Side-chain swaps in a nanobody against a DUF6911 family protein

The target, a Burkholderiaceae DUF6911 family protein or one domain of it: MNMILGGYVLNAEASRTQLHPVVNPDELKLKEYVEIFSSAEGVLAMKVDPEPDFGCVNLTMYSESGCYLLMMSDVIEDGSTNVRTLVDKDKEGGFVTFFGEPFPRRATTTNLNLIFNVFNEFLRGGAVSIDVMP

The starting nanobody: QVQLQESGGGLVQAGGSLRLSCAASGSGVRILLMGWYRQAPGKEREQVAGILNNSITSYADSVKGRFTISRDNDTVYLQMNSLKPEDTAVYYCAALAVDFGEDFGLTRYWGQGTQVTVSS

The two are predicted to dock like this:
């Protein structure tokens, strides 16, 4: 079972530059990819290959203007896909604009170290704690 | 493709209550964010409430404390209490879907709208 790290960076003309896919990255490579999004907009994703029958299958981060939305995709027992997100309990309620859409502010973060830690937990264990992503 | 079907609108006296519902149907996508917008005559459409997954909610200041959004899978509800004439509008269900089989695109879908009229 492999962990595939990839994604894309958005260019000035809204076109995409694909990140080179990395199979089973080490921690240094993961940090390198996460740090791209300290100044870039786009998507960073890690997926389980082959996709498991049940459990966590994909961790996806969206990045825009120093703000991040992190989503974990799970396959549940009825075959449907569930999505969990980070919850930042310290943030105020309300909305932020994110990729032209109003998102609940508490589902976003500006903490790129937290993003790295969650990706690293997923890389190491194939899952992320419900305490981190309820 | 996602299809949104709203219900529950109507005419109600000020101080009354209504409950809107919106069921989403479709295949191949995961609905991440559901919400309600409204548009009064001569005004721009505004967001009223949103719910991410089944738990993370947000409200416009004008409805906070009076309206409650909730969600059960791909059906979203808006409980509207203590209604005021200013709440009169067409209410639109909206959904933001993620397609994990594609390049992680986000697509917004709209319902047809349901009229809410609050008489004084």
């Amino acid at each position: 079972m492999n962990m595939i790290l990839g994604g894309y960076v958005l260019n000035a003309e809204a076109s995409r530059t694909q990140l080179h896919p990395v199979v089973n990255p080490d921690e240094l490579k993961l940090k390198e990819y996460v740090e791209i999004f300290s100044s870039a907009e786009g998507v960073l994703a890690m997926k389980v290959d082959p996709e498991p029958d049940f459990g966590c299958v994909n961790l996806t981060m969206y990045s825009e203007s120093g703000c991040y939305l992190l989503m974990m995709s799970d396959v549940i027992e009825d075959g449907s896909t569930n999505v969990r997100t980070l919850v930042d309990k310290d943030k105020e309620g309300g909305f932020v604009t994110f990729f032209g859409e109003p998102f609940p502010r508490r589902a976003t973060t500006t903490n790129l170290n937290l993003i790295f830690n969650v990706f690293n937990e997923f890389l190491r264990g194939g899952a992320v704690s419900i305490d981190v992503m309820p | 493709q996602v299809q949104l079907q709203e219900s529950g609108g109507g005419l109600v006296q000020a101080g009354g209550s209504l409950r809107l519902s919106c069921a989403a149907s479709g295949s191949g996508v995961r609905i991440l964010l559901m919400g309600w917008y409204r548009q009064a005559p001569g005004k721009e459409r505004e967001q009223v409430a949103g719910i991410l997954n089944n738990s993370i909610t947000s409200y416009a200041d004008s409805v906070k404390g009076r309206f409650t959004i909730s969600r059960d899978n791909d059906t979203v509800y808006l409980q509207m209490n203590s209604l005021k004439p200013e709440d009169t509008a067409v209410y639109y269900c909206a959904a933001l879907a993620v397609d994990f089989g594609e390049d992680f695109g986000l697509t917004r879908y709209w319902g047809q709208g349901t009229q809410v009229t609050v008489s004084s």

The site lay mainly on the target's strands. The binder's CDR3 reached target Arg16, Tyr62 and Glu101, while CDR1 and CDR2 covered target Val83, Pro104 and their neighbors. Numbering is sequential along each chain, following no antibody scheme. Every structure and binding effect described here was computed, not measured. Each variant was built on the parent, the best design up to that point, and compared with it.

1. The Leu52Tyr and Leu106Tyr variant was predicted to perform far worse than the parent. Binder Leu52 in CDR2 had rested against target Thr85 and Pro104, and binder Leu106 in CDR3 against target Tyr62. The larger rings may have crowded these spots, but the variant could not be placed reliably on the target.

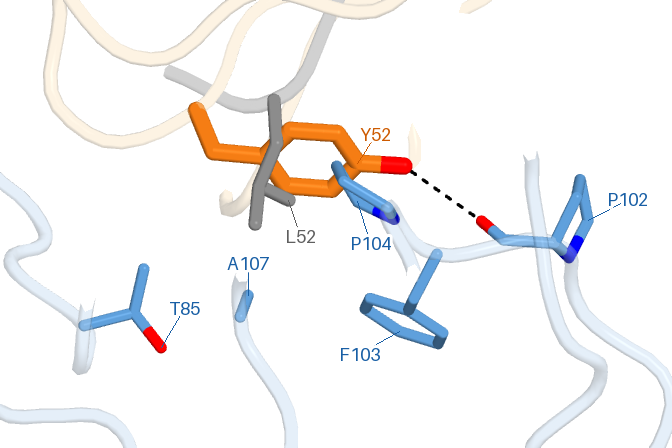
Leu52Tyr near target Thr85 and Pro104, with the old side chain gray, the new one orange and target residues blue. In every panel, a dashed line is a polar contact in that particular model; the discussion ignores those that don't recur across predictions.

2. With Phe100Tyr and Leu106Tyr, both in CDR3, the modelled complex was likely looser. Binder Tyr100 traded target Val83 for a hydrogen bond to target Ser73, while binder Tyr106 kept target Tyr62 and added Phe103. Burying hydroxyl groups may have cost more than these contacts returned.

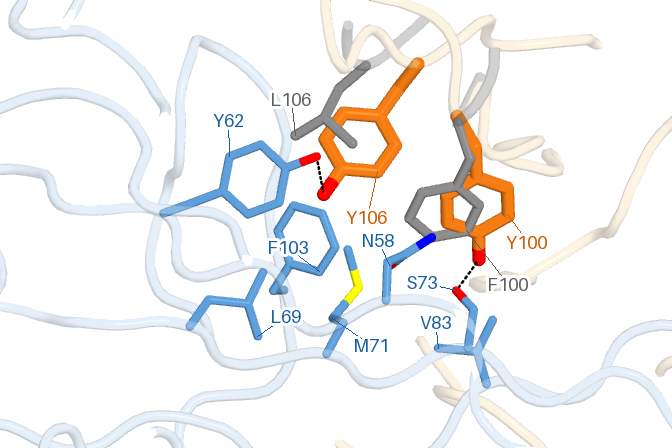
Phe100Tyr and Leu106Tyr near target Tyr62, Ser73, Val83 and Phe103.

3. Introducing Leu33Asn and Arg108Asn was expected to weaken binding greatly. Binder Leu33 in CDR1 had covered target Pro104, and binder Arg108 in CDR3 had formed a salt bridge with target Glu101. Asparagine offers neither a greasy surface nor a charge, a plausible explanation, though no dependable complex emerged to check it.

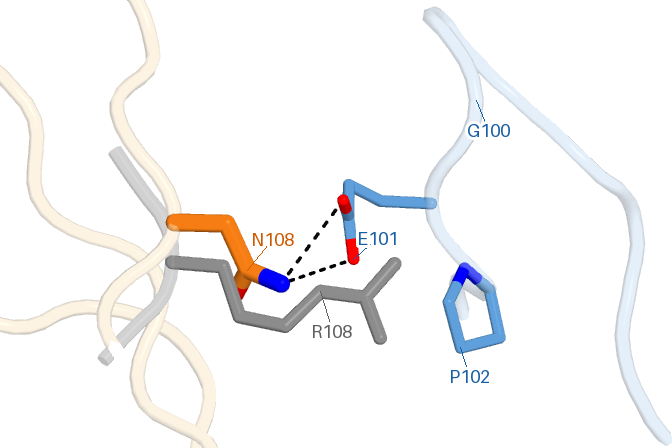
Arg108Asn near target Glu101 and Pro102.

4. With Arg30Met and Gly101Arg, the complex seemed more tightly bound in the prediction. In CDR1, binder Met30 gave up arginine's hydrogen bond to the target Thr81 backbone but lay against both Thr81 and Val83. In CDR3, binder Arg101 made a salt bridge with target Glu51, where glycine had no lasting contact. Either swap could have helped, and both entered the new parent.

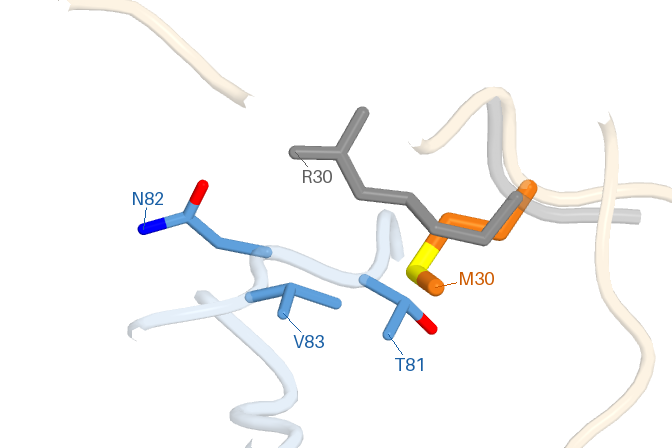
Arg30Met near target Thr81, Asn82 and Val83.

5. For Ile56Val, Ser58Gly and Phe104Tyr, the predicted outcome was a large gain of affinity. In CDR2, binder Val56 left target Val87 and Pro104 for the helical Arg106, keeping Ala107, and binder Gly58 only grazed the surface serine had pressed against. In CDR3, binder Tyr104 retained phenylalanine's contacts with target Val43, Ala45 and Thr60 and its backbone hydrogen bond to Tyr62.

New hydrogen bonds joined binder Asn54 to target Thr85 and Pro134, and binder Tyr59 to target Gly93, backbone to backbone. Smaller side chains perhaps let CDR2 settle closer. All three swaps were carried forward.

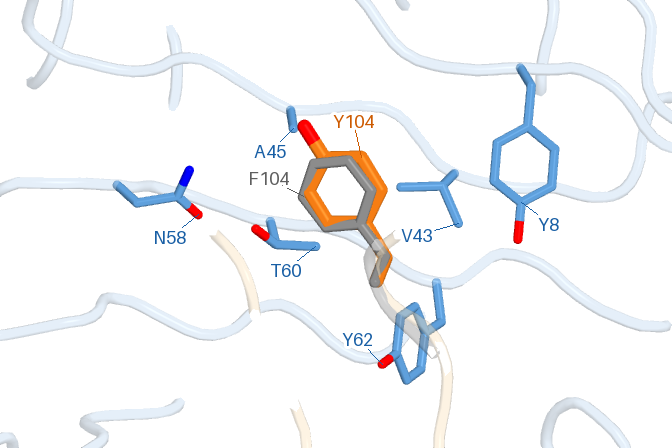
Phe104Tyr near target Val43, Ala45, Thr60 and Tyr62.

6. The Val98Arg and Tyr104Phe variant was predicted to fare far worse than the parent. Binder Arg98, like the valine before it, hardly reached the target, leaving its charge without a partner there. Binder Phe104 lost target Ala45, Thr60 and the bond to Tyr62. Phenylalanine had made those contacts earlier, so the arginine may have disturbed CDR3.

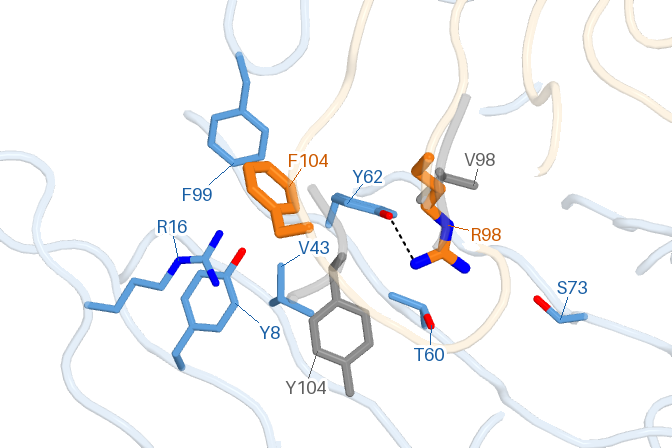
Val98Arg and Tyr104Phe near target Val43, Thr60 and Tyr62.

7. The complex bearing Asn53Lys and Gly105Asp was computed as likely tighter. Binder Lys53 in CDR2 stayed against target Asn82 and Val83 but lost asparagine's hydrogen bond to the Val83 backbone. Binder Asp105 in CDR3 formed a salt bridge with target Arg16, where glycine had held nothing steadily, and binder Tyr104 gained target Tyr8. The charge pair may have mattered most, though it was not tested alone. Both swaps joined the parent.

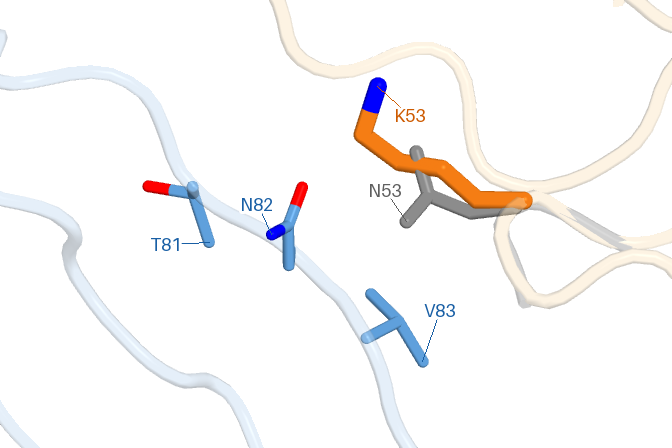
Asn53Lys near target Thr81, Asn82 and Val83.

8. Adding Gly58Asn and Tyr104Leu was expected to weaken binding sharply. Binder Asn58 pressed on target Gly94, Phe95 and Pro104, while binder Val56 slipped off the target helix. Binder Leu104 kept its backbone bond but lost target Tyr8 and Ala45, suggesting it filled that patch less well than a flat ring.

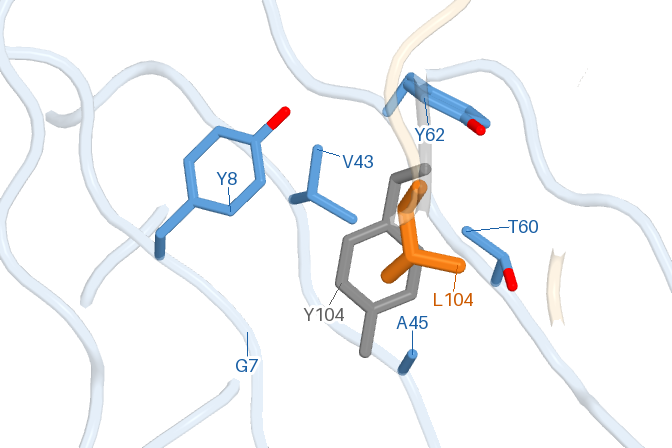
Tyr104Leu near target Tyr8, Val43, Ala45 and Thr60.

9. With Met30Val, Gly58Pro and Tyr59Phe, the modelled complex seemed much more loosely bound. Binder Val30 preserved methionine's contacts. Binder Pro58 leaned on target Gly94 and Phe95, and binder Phe59 lost the bond to target Gly93. That bond used no side chain, so rigid proline may have reshaped the backbone.

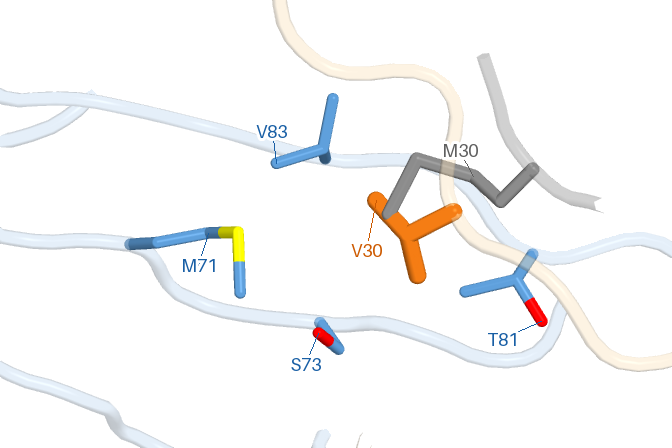
Met30Val near target Thr81 and Val83.

10. For Leu32Tyr and Thr57Tyr, the prediction was a loss of affinity. Binder Tyr32 in CDR1 kept target Met71 and Val83 but lost Phe103. In CDR2, binder Tyr57 skimmed the target much as threonine had, and binder Tyr59 lost its backbone bond. The extra bulk apparently found no useful room.

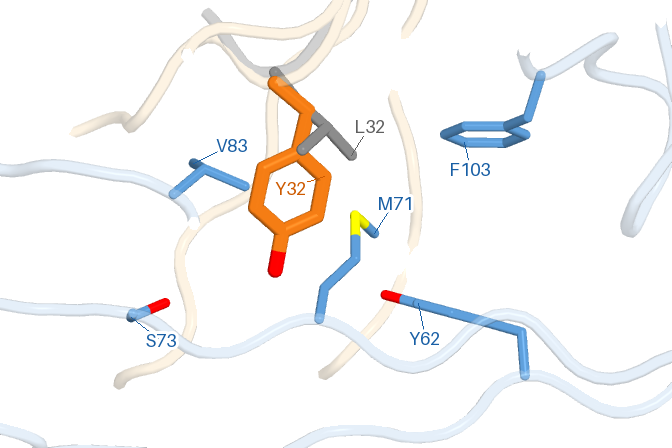
Leu32Tyr near target Met71, Val83 and Phe103.

11. The Leu32Glu, Leu52Gln and Phe100Lys variant was predicted to perform far below the parent. Binder Glu32 lost target Met71 and Phe103, and binder Gln52 also lost that phenylalanine. Binder Lys100 exchanged packing on target Thr60 and Met71 for a hydrogen bond to Ser73. Charged and polar groups probably suited this largely nonpolar surface poorly.

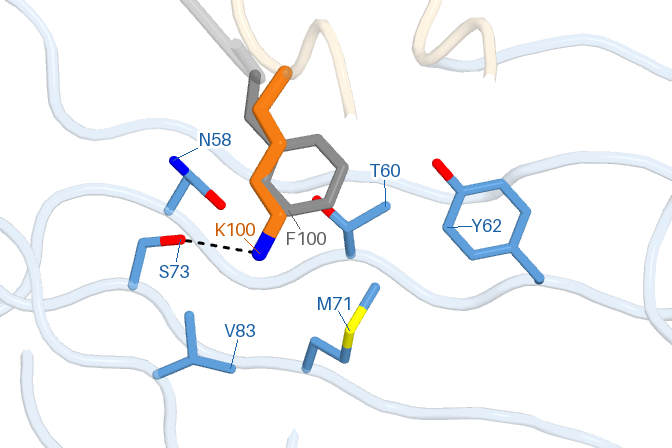
Phe100Lys near target Thr60, Met71 and Ser73.

12. With Met30Trp and Val56Met, the computed complex was likely far looser. Binder Trp30 spread onto target Val57, Ser73 and Val75, and binder Met56 added target Val87. However, binder Leu32 lost target Phe103, binder Phe100 lost target Met71, and the bond to target Gly93 broke. The larger side chains may have displaced their neighbors.

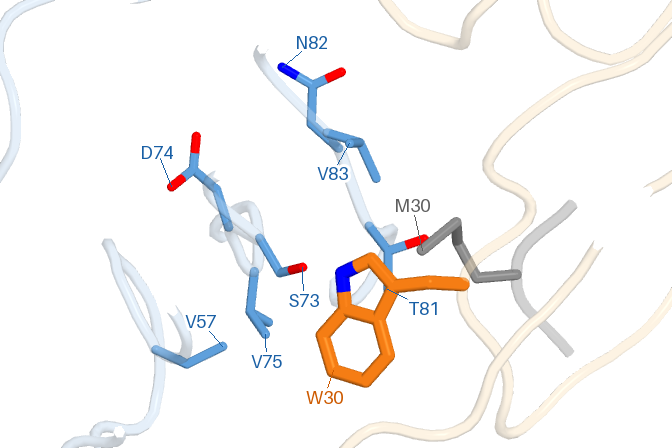
Met30Trp near target Val57, Ser73, Val75 and Thr81.

13. Introducing Leu33Pro, Arg101Phe and Tyr104Asn was expected to weaken binding. Binder Pro33 kept target Phe103 but lost Pro104. Binder Phe101 touched target Glu51 without arginine's salt bridge, and binder Asn104 lost target Tyr8, Ala45 and Thr60. Any of these losses could have contributed.

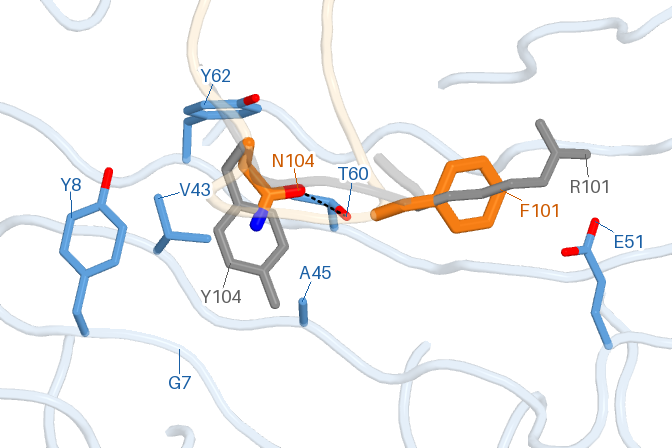
Arg101Phe and Tyr104Asn near target Tyr8, Ala45, Glu51 and Thr60.

14. With Phe100His and Leu106Arg, the predicted complex seemed about as tightly bound as before. Binder His100 retained target Thr60 and Met71 and added hydrogen bonds to Asn58 and Tyr62. Binder Arg106 left target Glu101 and Phe103 and bonded to Tyr8, but sat near the like charge of target Arg16. Gains and costs perhaps cancelled, and the parent stayed.

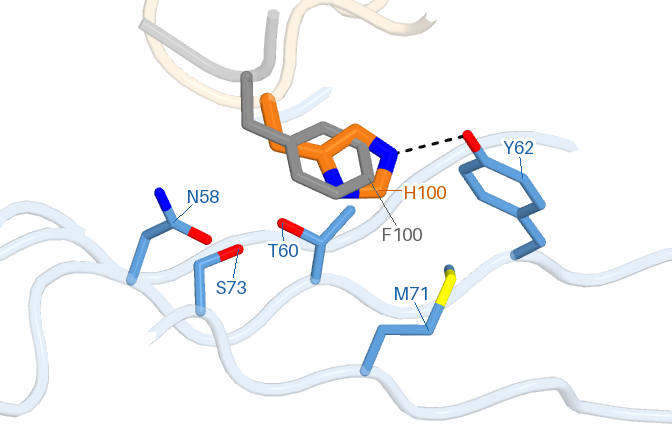
Phe100His near target Asn58, Thr60, Tyr62 and Met71.

15. For Leu32Val and Gly58Ala, the predicted outcome was essentially no change in affinity. Binder Val32 held only target Met71, while binder Ala58 gained firmer contact with target Gly94, Phe95 and Pro104. The bond to target Gly93 disappeared again, so its loss alone probably did not explain the earlier setbacks. Neither swap was kept.

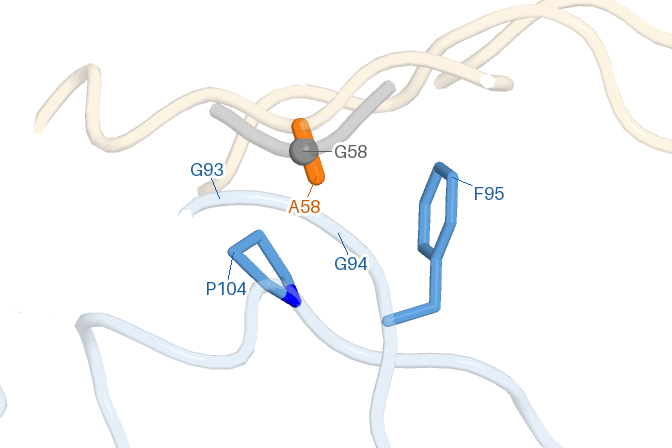
Gly58Ala near target Gly94, Phe95 and Pro104.

16. The Gly50Ala and Tyr104His variant was predicted to perform on par with the parent. Binder residue 50 in CDR2 only brushed target Phe95 and Pro104 in either form. Binder His104 lost target Tyr8 but kept Val43, Ala45, Thr60 and the bond to Tyr62, suggesting a smaller ring could serve. The parent was retained.

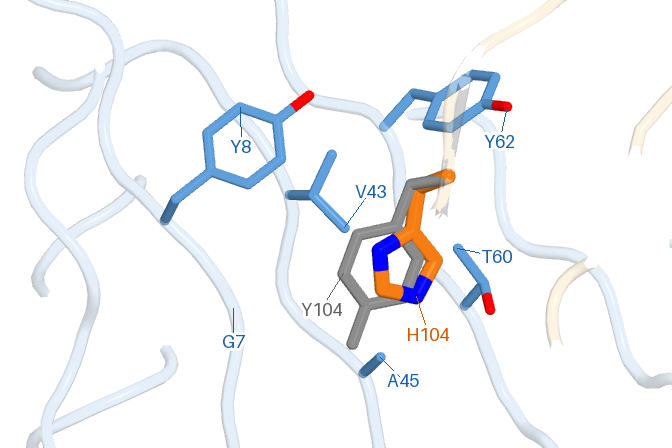
Tyr104His near target Tyr8, Val43, Ala45 and Thr60.

The best design overall was variant 7, carrying Arg30Met, Asn53Lys, Ile56Val, Ser58Gly, Gly101Arg, Phe104Tyr and Gly105Asp. It had a confidently modelled interface and was predicted to bind far better than the start.

Its sequence: QVQLQESGGGLVQAGGSLRLSCAASGSGVMILLMGWYRQAPGKEREQVAGILKNSVTGYADSVKGRFTISRDNDTVYLQMNSLKPEDTAVYYCAALAVDFREDYDLTRYWGQGTQVTVSS

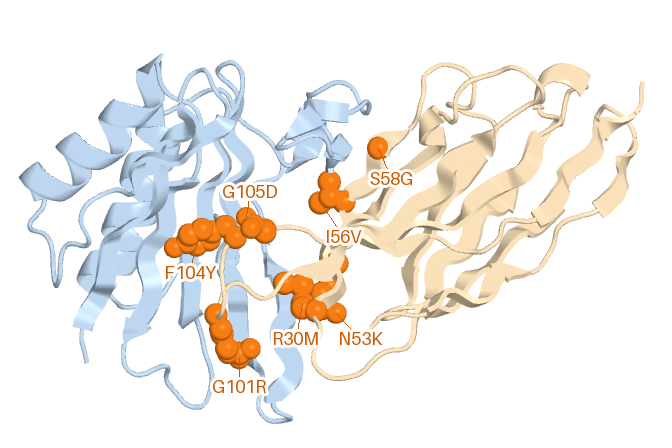
The final complex, with the target pale blue, the binder pale orange and side chains that differ from the start as orange spheres.

Because swaps always came in groups, preferences at single positions remain inferences. The predictions favored nonpolar side chains at binder positions 30, 32, 33 and 52, covering target Met71, Val83, Phe103 and Pro104. They favored rings in CDR3: phenylalanine or histidine at binder 100 over target Thr60 and Met71, and tyrosine or histidine at binder 104 over target Val43 and Ala45. Complementary charges completed the interface, with binder Arg101, Asp105 and Arg108 facing target Glu51, Arg16 and Glu101, respectively.

In CDR2, the predictions favored small residues, valine at binder 56 and glycine or alanine at 58, alongside the hydrogen bonds of binder Asn54. They argued against charges on the nonpolar patch, oversized side chains at binder 30, 32 and 52, and asparagine or proline at 58. Added contact did not by itself improve predicted binding, particularly when neighboring contacts were lost.